Scientist: A tryptophan stands out on the largely helical site of this target, a type II toxin-antitoxin system RelE/ParE family toxin from Fangia hongkongensis.

The target sequence is: MIKTFKHKGLKQLWEHGVSRGVQQKHVEKLLSILTALDNISNEQEILTLFYRLRPHQLHGKRNSWALDVNGNWRLTFELIDGDVYIVDYRDYH

The starting minibinder, 92 residues long, is: MDFREDDRDRDRSSGGGDSEEVEEIEQFLALSPELREKLFKSLEERAASGKFSKKQAKKAYNRVKKDFEEQNKELRKELRRLMKEDEREEKQ

The two are predicted to dock like this:
């Protein structure tokens, strides 16, 4: 389950459907990714479910993952005991 | 069977083991039908509870369906590519 967010606009989107804190063109894709994150249990499901988003672990952070969402936009999170923490969404030029 | 060439190259014609490896890779890389249904049900429940608008949930639902279809096509192409590499490596 998703437990915490770093990105407040993404939190409002997930918890209330309020999209003004994210780009409208990303809303449908972000909702689908967040729904999947809320339903995964382990690292293997990250690799299979998000295959096309090039899932990879962040340097020096064993539980931290990144997904390439749109162009340079990345969604990052931590997976700990089947729960998802510190969900963030940023443009990485 | 040789996927690189027409009828001139018949290496890898003995099949059983290679077909099982491809099927195992497809099962490993493909999304579980149960997980897919769980995602669809989760979207419907969030729309019903008012967390998403019905329009948002419908668009997200169609996106999940499209992404599964695209991923399956891509995985099948990758498996065909891997089978061609196995054929080239058999004599090298």
């Amino acid at each position: 389950m998703i437990k915490t967010f770093k990105h407040k606009g993404l939190k409002q989107l997930w918890e209330h459907g309020v999209s003004r804190g994210v780009q409208q063109k990303h809303v449908e894709k972000l909702l689908s990714i967040l729904t999947a994150l809320d339903n995964i249990s382990n690292e293997q499901e990250i690799l299979t479910l998000f295959y096309r988003l090039r899932p990879h672990q962040l340097h020096g952070k064993r539980n931290s993952w990144a997904l390439d969402v749109n162009g340079n936009w990345r969604l990052t999170f931590e997976l700990i005991d089947g729960d998802v923490y510190i969900v963030d969404y940023r443009d990485y030029h | 069977m040789d996927f690189r060439e027409d009828d001139r190259d018949r290496d890898r014609s003995s099949g059983g083991g290679d077909s099982e490896e491809v099927e195992e890779i497809e099962q490993f890389l493909a999304l579980s039908p149960e997980l897919r249904e769980k995602l669809f049900k989760s979207l419907e429940e969030r729309a019903a509870s008012g967390k998403f608008s019905k329009k948002q949930a419908k668009k997200a639902y169609n996106r999940v369906k499209k992404d599964f279809e695209e991923q399956n096509k891509e995985l099948r192409k990758e498996l065909r590519r891997l089978m061609k590499e196995d054929e080239r490596e058999e004599k090298q």

How do they meet?

Colleague: Two binder helices and their connecting loop cover a surface running from the target's W14, past S32 and T35, to L49, Y51 and R52. Every structure and binding change here is a computational prediction, not an observation.

Scientist: Take the binder's S42N. Which way does binding move?

Colleague: Sharply downward, in the prediction. S42, in the first helix, only grazes the target's T35 and N39. With asparagine the complex has no reliable placement, so there may be little room for a larger side chain.

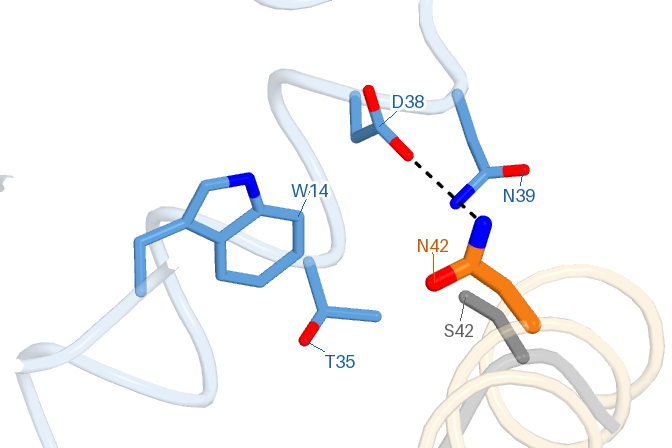
S42N near the target's W14, T35, D38 and N39, with the old side chain gray, the new one orange and target residues blue. Dashes in these pictures mark polar contacts in a single prediction; only those that persist from model to model count as bonds in the text.

Scientist: Suppose I claim S42R binds better than the working design. Do you agree?

Colleague: No, it is predicted to bind far worse, again with an uncertain pose. Both replacements are larger than serine, which suggests that its small size matters despite its light contact.

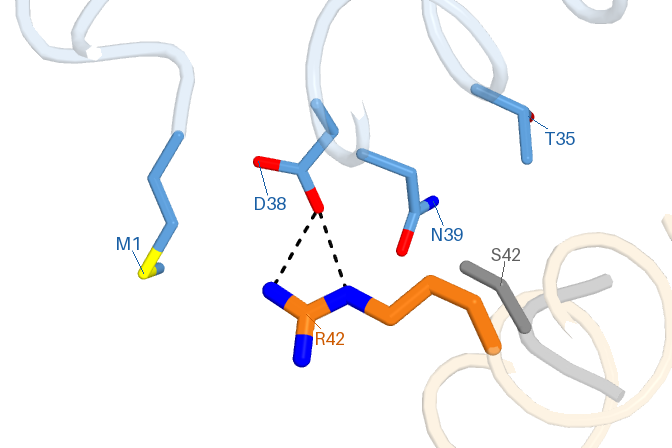
S42R beside the target's M1, T35, D38 and N39.

Scientist: Would L35A help or hurt?

Colleague: It is expected to hurt. The binder's L35, also in the first helix, rests against the target's L49. Alanine makes no lasting contact, and the binder's L39 loses L49 too, so a small hydrophobic cluster seems to loosen.

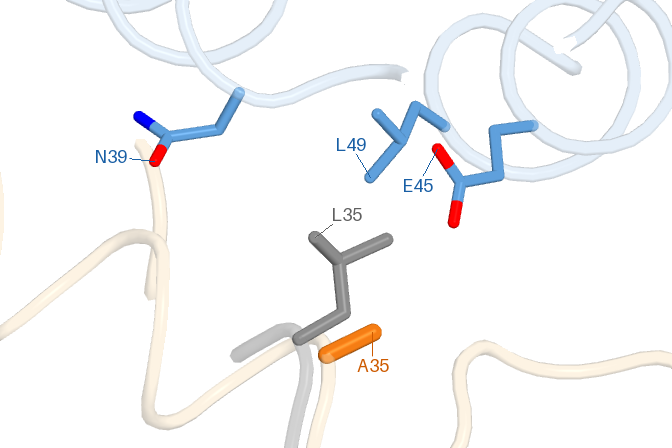
L35A with the target's N39, E45 and L49.

Scientist: What direction does K51A take?

Colleague: Predicted binding stays about level. The binder's K51, in the connecting loop, hydrogen-bonds to the target's G17 backbone to backbone. Alanine keeps that bond, which needs no lysine side chain.

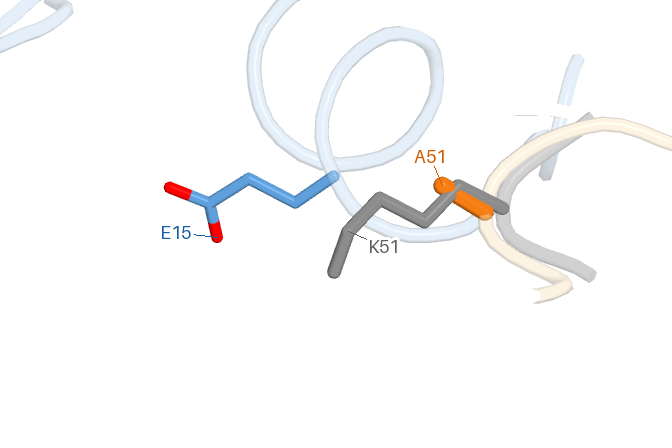
K51A near the target's E15.

Scientist: Is it fair to call L35H a better binder?

Colleague: No, it is modelled as worse. Leucine's contact with the target's L49 gives way to a pose too uncertain to read. A polar ring is plausibly a poor partner for that hydrophobic side chain.

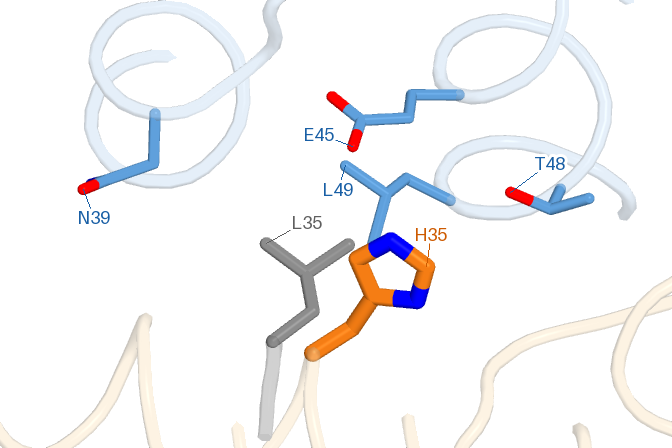
L35H among the target's N39, E45, T48 and L49.

Scientist: Does R63Q help or hurt the interaction?

Colleague: It helps greatly in the prediction, and becomes the working design. R63, in the binder's second helix, lies against the target's K29 and S32, putting its positive charge close to the lysine's. Neutral glutamine keeps those contacts and adds the target's E28, while the binder's D67 gains a salt bridge to K29. Trading repulsion for attraction probably explains much of the gain.

Nearby, the binder's A60 now meets the target's L31, and the binder's L39 gains the target's T35 while losing L49. The binder's Q71 stops leaning on the target's Y51.

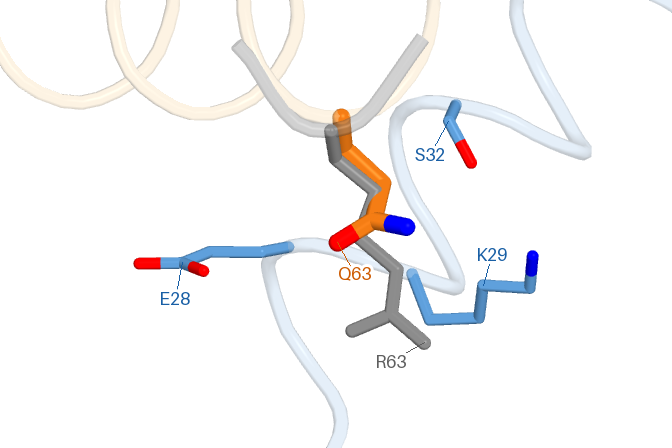
R63Q facing the target's E28, K29 and S32.

Scientist: With that in place, where does L35F send binding?

Colleague: Steeply down, by the prediction. Phenylalanine still touches the target's L49 and adds its N39, and the binder's Q71 regains the target's Y51. Those contacts don't explain the loss. Since alanine and histidine also fare worse, I infer that this position favors leucine's particular size and shape.

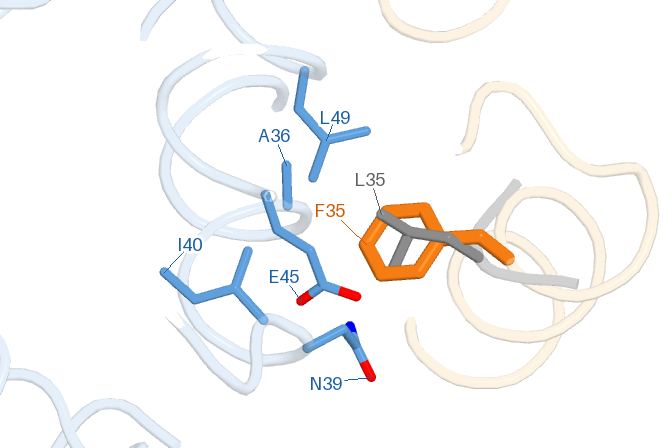
L35F surrounded by the target's A36, N39, I40, E45 and L49.

Scientist: Would you agree that Q71T improves on the working design?

Colleague: Yes, it is predicted to bind better, and it is carried forward alongside R63Q. Q71, in the second helix, hydrogen-bonds to the backbone of the target's L49 and Y51 and lies against R52. Threonine only brushes those residues and T48. A shorter side chain may let the helix settle more comfortably, but the contacts alone don't account for the gain.

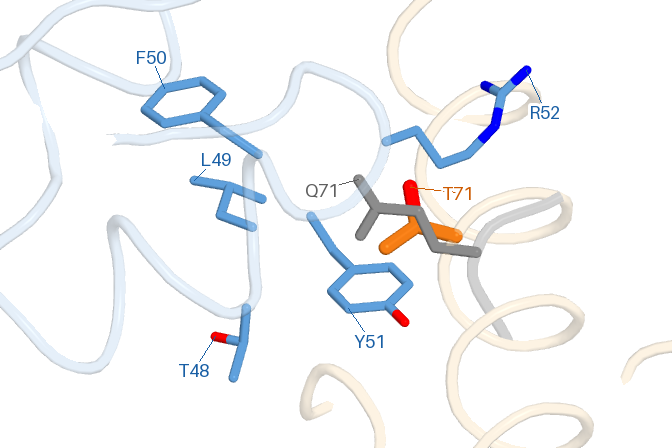
Q71T beside the target's T48, L49, F50, Y51 and R52.

Scientist: Is R10H a help or a hindrance?

Colleague: Neither, in the model. The position lies in the loop near the binder's N-terminus, where neither arginine nor histidine holds a contact with the target.

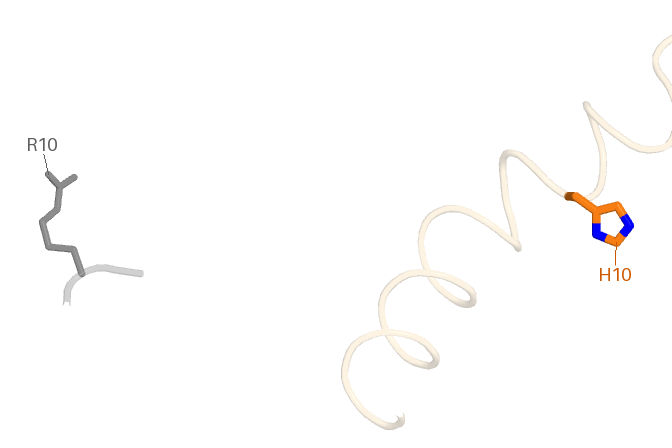
R10H, with the old binder laid onto the new pose and no target residue close enough to draw.

Scientist: Does D2T shift binding either way?

Colleague: No real shift is predicted. Aspartate and threonine both stay clear of any lasting target contact at this end of the binder, so the lost charge appears unimportant.

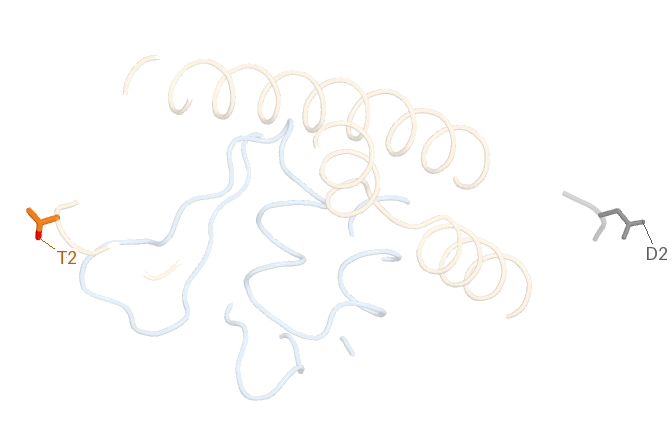
D2T, with the old binder superimposed on the new pose and no target residue near enough to show.

Scientist: Say I propose K51H as the better binder.

Colleague: I'd disagree, as it is predicted to be about equal. Histidine keeps the backbone bond to the target's G17 and adds a hydrogen bond to the backbone of its E15. An extra bond need not pay, perhaps because water can satisfy the same groups. Lysine stays.

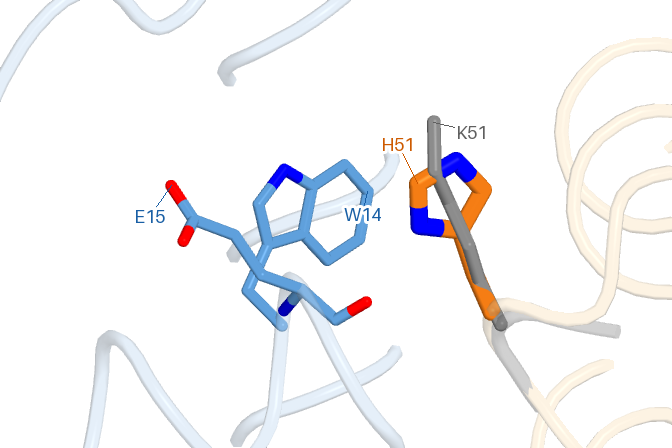
K51H next to the target's W14 and E15.

Scientist: Would F68L help or hurt?

Colleague: Neither, really, according to the prediction. The binder's F68, in the second helix, sits against the target's L49, which leucine scarcely reaches. The binder's F52 and D67 gain contact with the target's G17 and K29 respectively, while the binder's K59 loses its salt bridge to the target's E28. These shifts may offset one another, and phenylalanine stays.

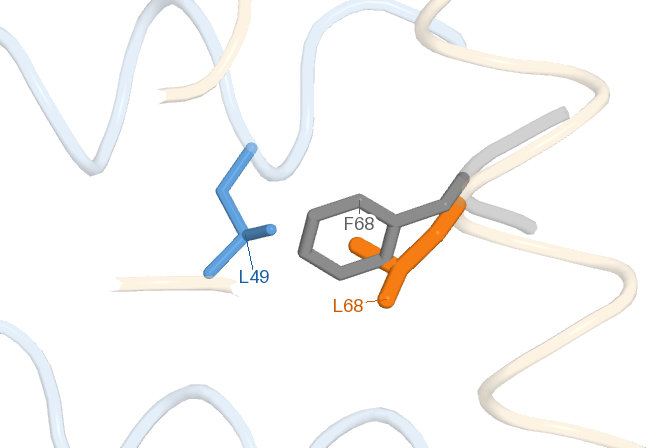
F68L opposite the target's L49.

Scientist: Which way does V64L go?

Colleague: Predicted binding deteriorates. The binder's V64 nestles against the target's S32, whereas leucine only skims S32 and T35. The binder's L39 also swaps the target's T35 for L49. A longer side chain making less contact suggests a poorer fit between the helices.

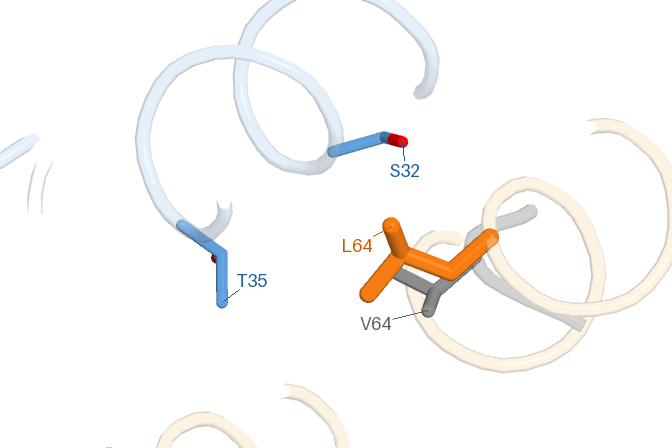
V64L near the target's S32 and T35.

Scientist: Does the claim that A60R binds better hold up?

Colleague: No, the prediction is far worse. The binder's A60, one helical turn before V64, presents just a methyl group to the target's L31. With arginine there is no dependable pose, probably because a long, charged side chain cannot fit that close hydrophobic contact.

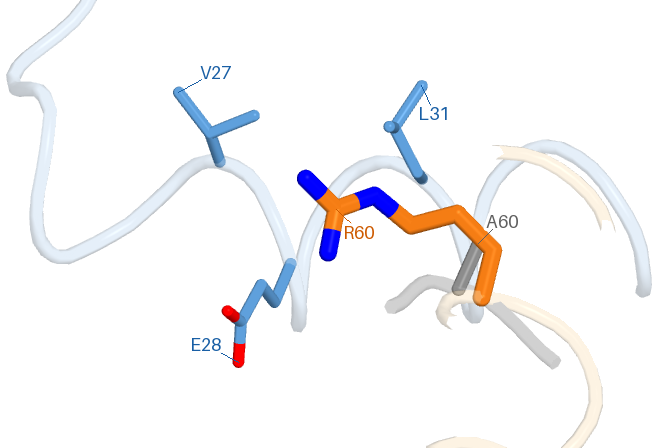
A60R, laid onto the earlier design's pose, with the target's V27, E28 and L31.

Scientist: Does R46A help or hurt?

Colleague: It makes little predicted difference. R46, in the binder's first helix, lies against the target's W14 and hydrogen-bonds to its backbone. Alanine does neither, and the binder's S42 loses a hydrogen bond to the target's N39. But the binder's K51 takes over both interactions with W14, and its F52 reaches the target's G17, which may compensate. Arginine is retained.

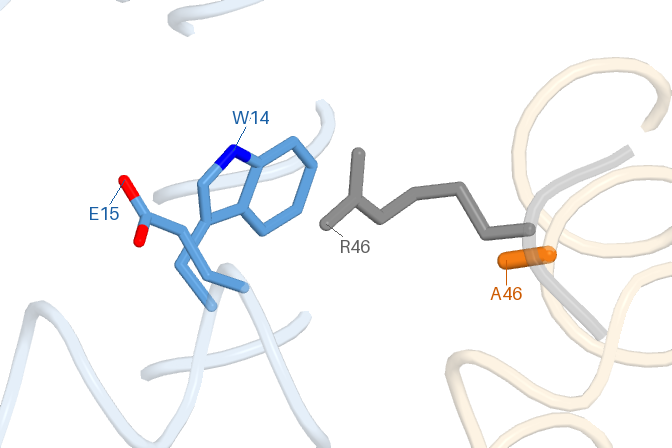
R46A by the target's W14 and E15.

Scientist: In which direction does L39N move things?

Colleague: Upward: predicted binding improves, and the substitution joins the working design. The binder's L39 touches the target's T35, A36 and N39. Asparagine keeps T35 and hydrogen-bonds to the backbone of A36, so a polar side chain may suit this partly polar patch.

The first helix also changes its contacts. The binder's F28 takes over from its L31 against the target's T48 and L49, and the binder's E24 reaches the target's Q44, while the binder's K38 loses a hydrogen bond to the target's N39 backbone. The benefit could come from that rearrangement as well as the new bond.

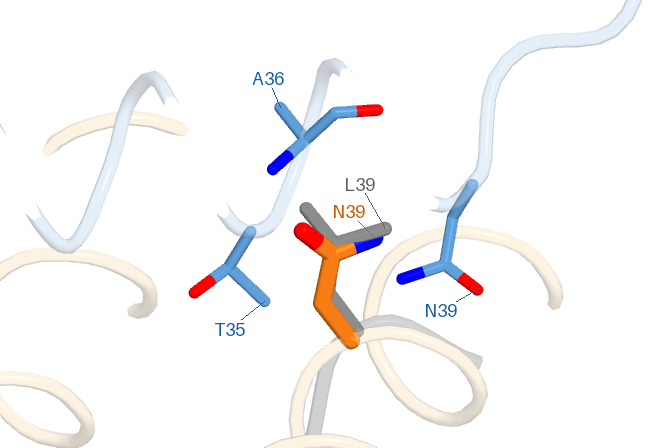
The binder's L39N facing the target's T35, A36 and N39.

Scientist: Agree or disagree: Q63F is the better binder?

Colleague: Disagree; it is modelled as far worse. Phenylalanine touches the target's E28, K29 and S32 just as glutamine does, but the salt bridges from the binder's D67 and E70 to the target's K29 and R52, respectively, disappear. Being uncharged is apparently not enough here. A bulky nonpolar ring seems to disturb the charged network around it.

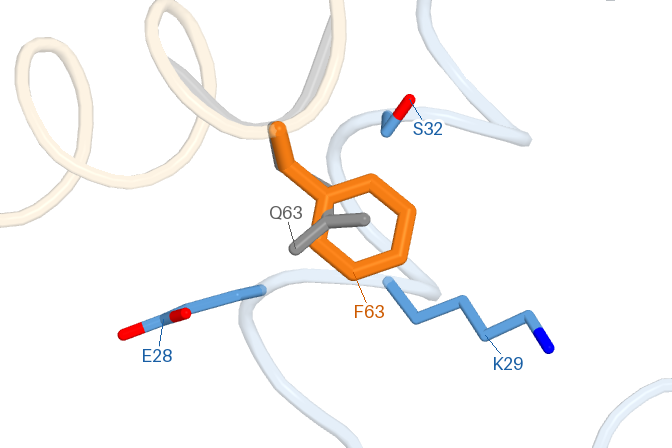
Q63F against the target's E28, K29 and S32.

Scientist: Would E24I help or hurt?

Colleague: Neither, as far as the prediction goes. The binder's E24, early in the first helix, touches the target's Q44 and hydrogen-bonds to it. Isoleucine keeps the contact without the bond, which suggests that the bond contributes little. Glutamate stays.

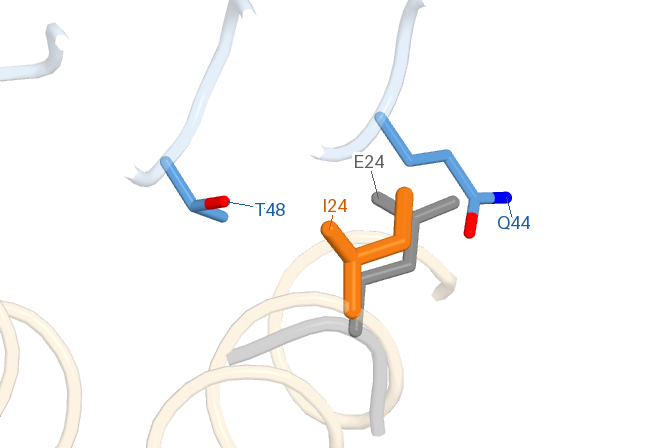
E24I near the target's Q44 and T48.

Scientist: So which design comes out best overall?

Colleague: R63Q/Q71T/L39N, which is predicted to bind far better than the starting design, with a confidently modelled interface. In that complex the binder's T71 touches the target's L49 and hydrogen-bonds to its R52.

Its sequence is: MDFREDDRDRDRSSGGGDSEEVEEIEQFLALSPELREKNFKSLEERAASGKFSKKQAKKAYNQVKKDFEETNKELRKELRRLMKEDEREEKQ

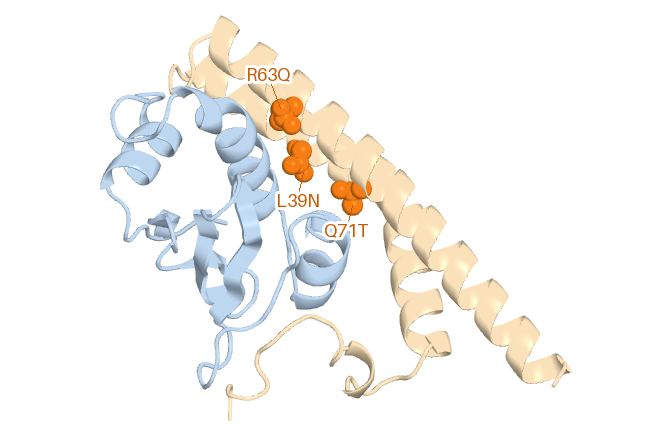
The whole final complex, with the target pale blue, the binder pale orange and side chains that differ from the start as orange spheres.

Scientist: What does this target want from a binder?

Colleague: The predictions favor a neutral, polar glutamine at binder position 63, with the acidic D67 and E70 pairing with the target's K29 and R52. They favor compact side chains at the binder's S42, A60 and V64, along the target helix running from L31 to N39. Asparagine suits binder position 39, where it can bond to the target's backbone, and threonine is preferred to glutamine at 71. Leucine is the best residue tried at binder position 35, although it is not among the final design's steady contacts.

The binder's F28 and F68 cover the target's L49, and its F52 covers the target's W14 and L31, though of those phenylalanines only F68 is varied, and it tolerates leucine. Binder positions 2, 10, 24, 46 and 51 also accept the substitutions tried. What the predictions warn against is a positive charge or an aromatic ring at 63, extra bulk at 42, 60 or 64, and a smaller or ring-shaped replacement for the leucine at 35.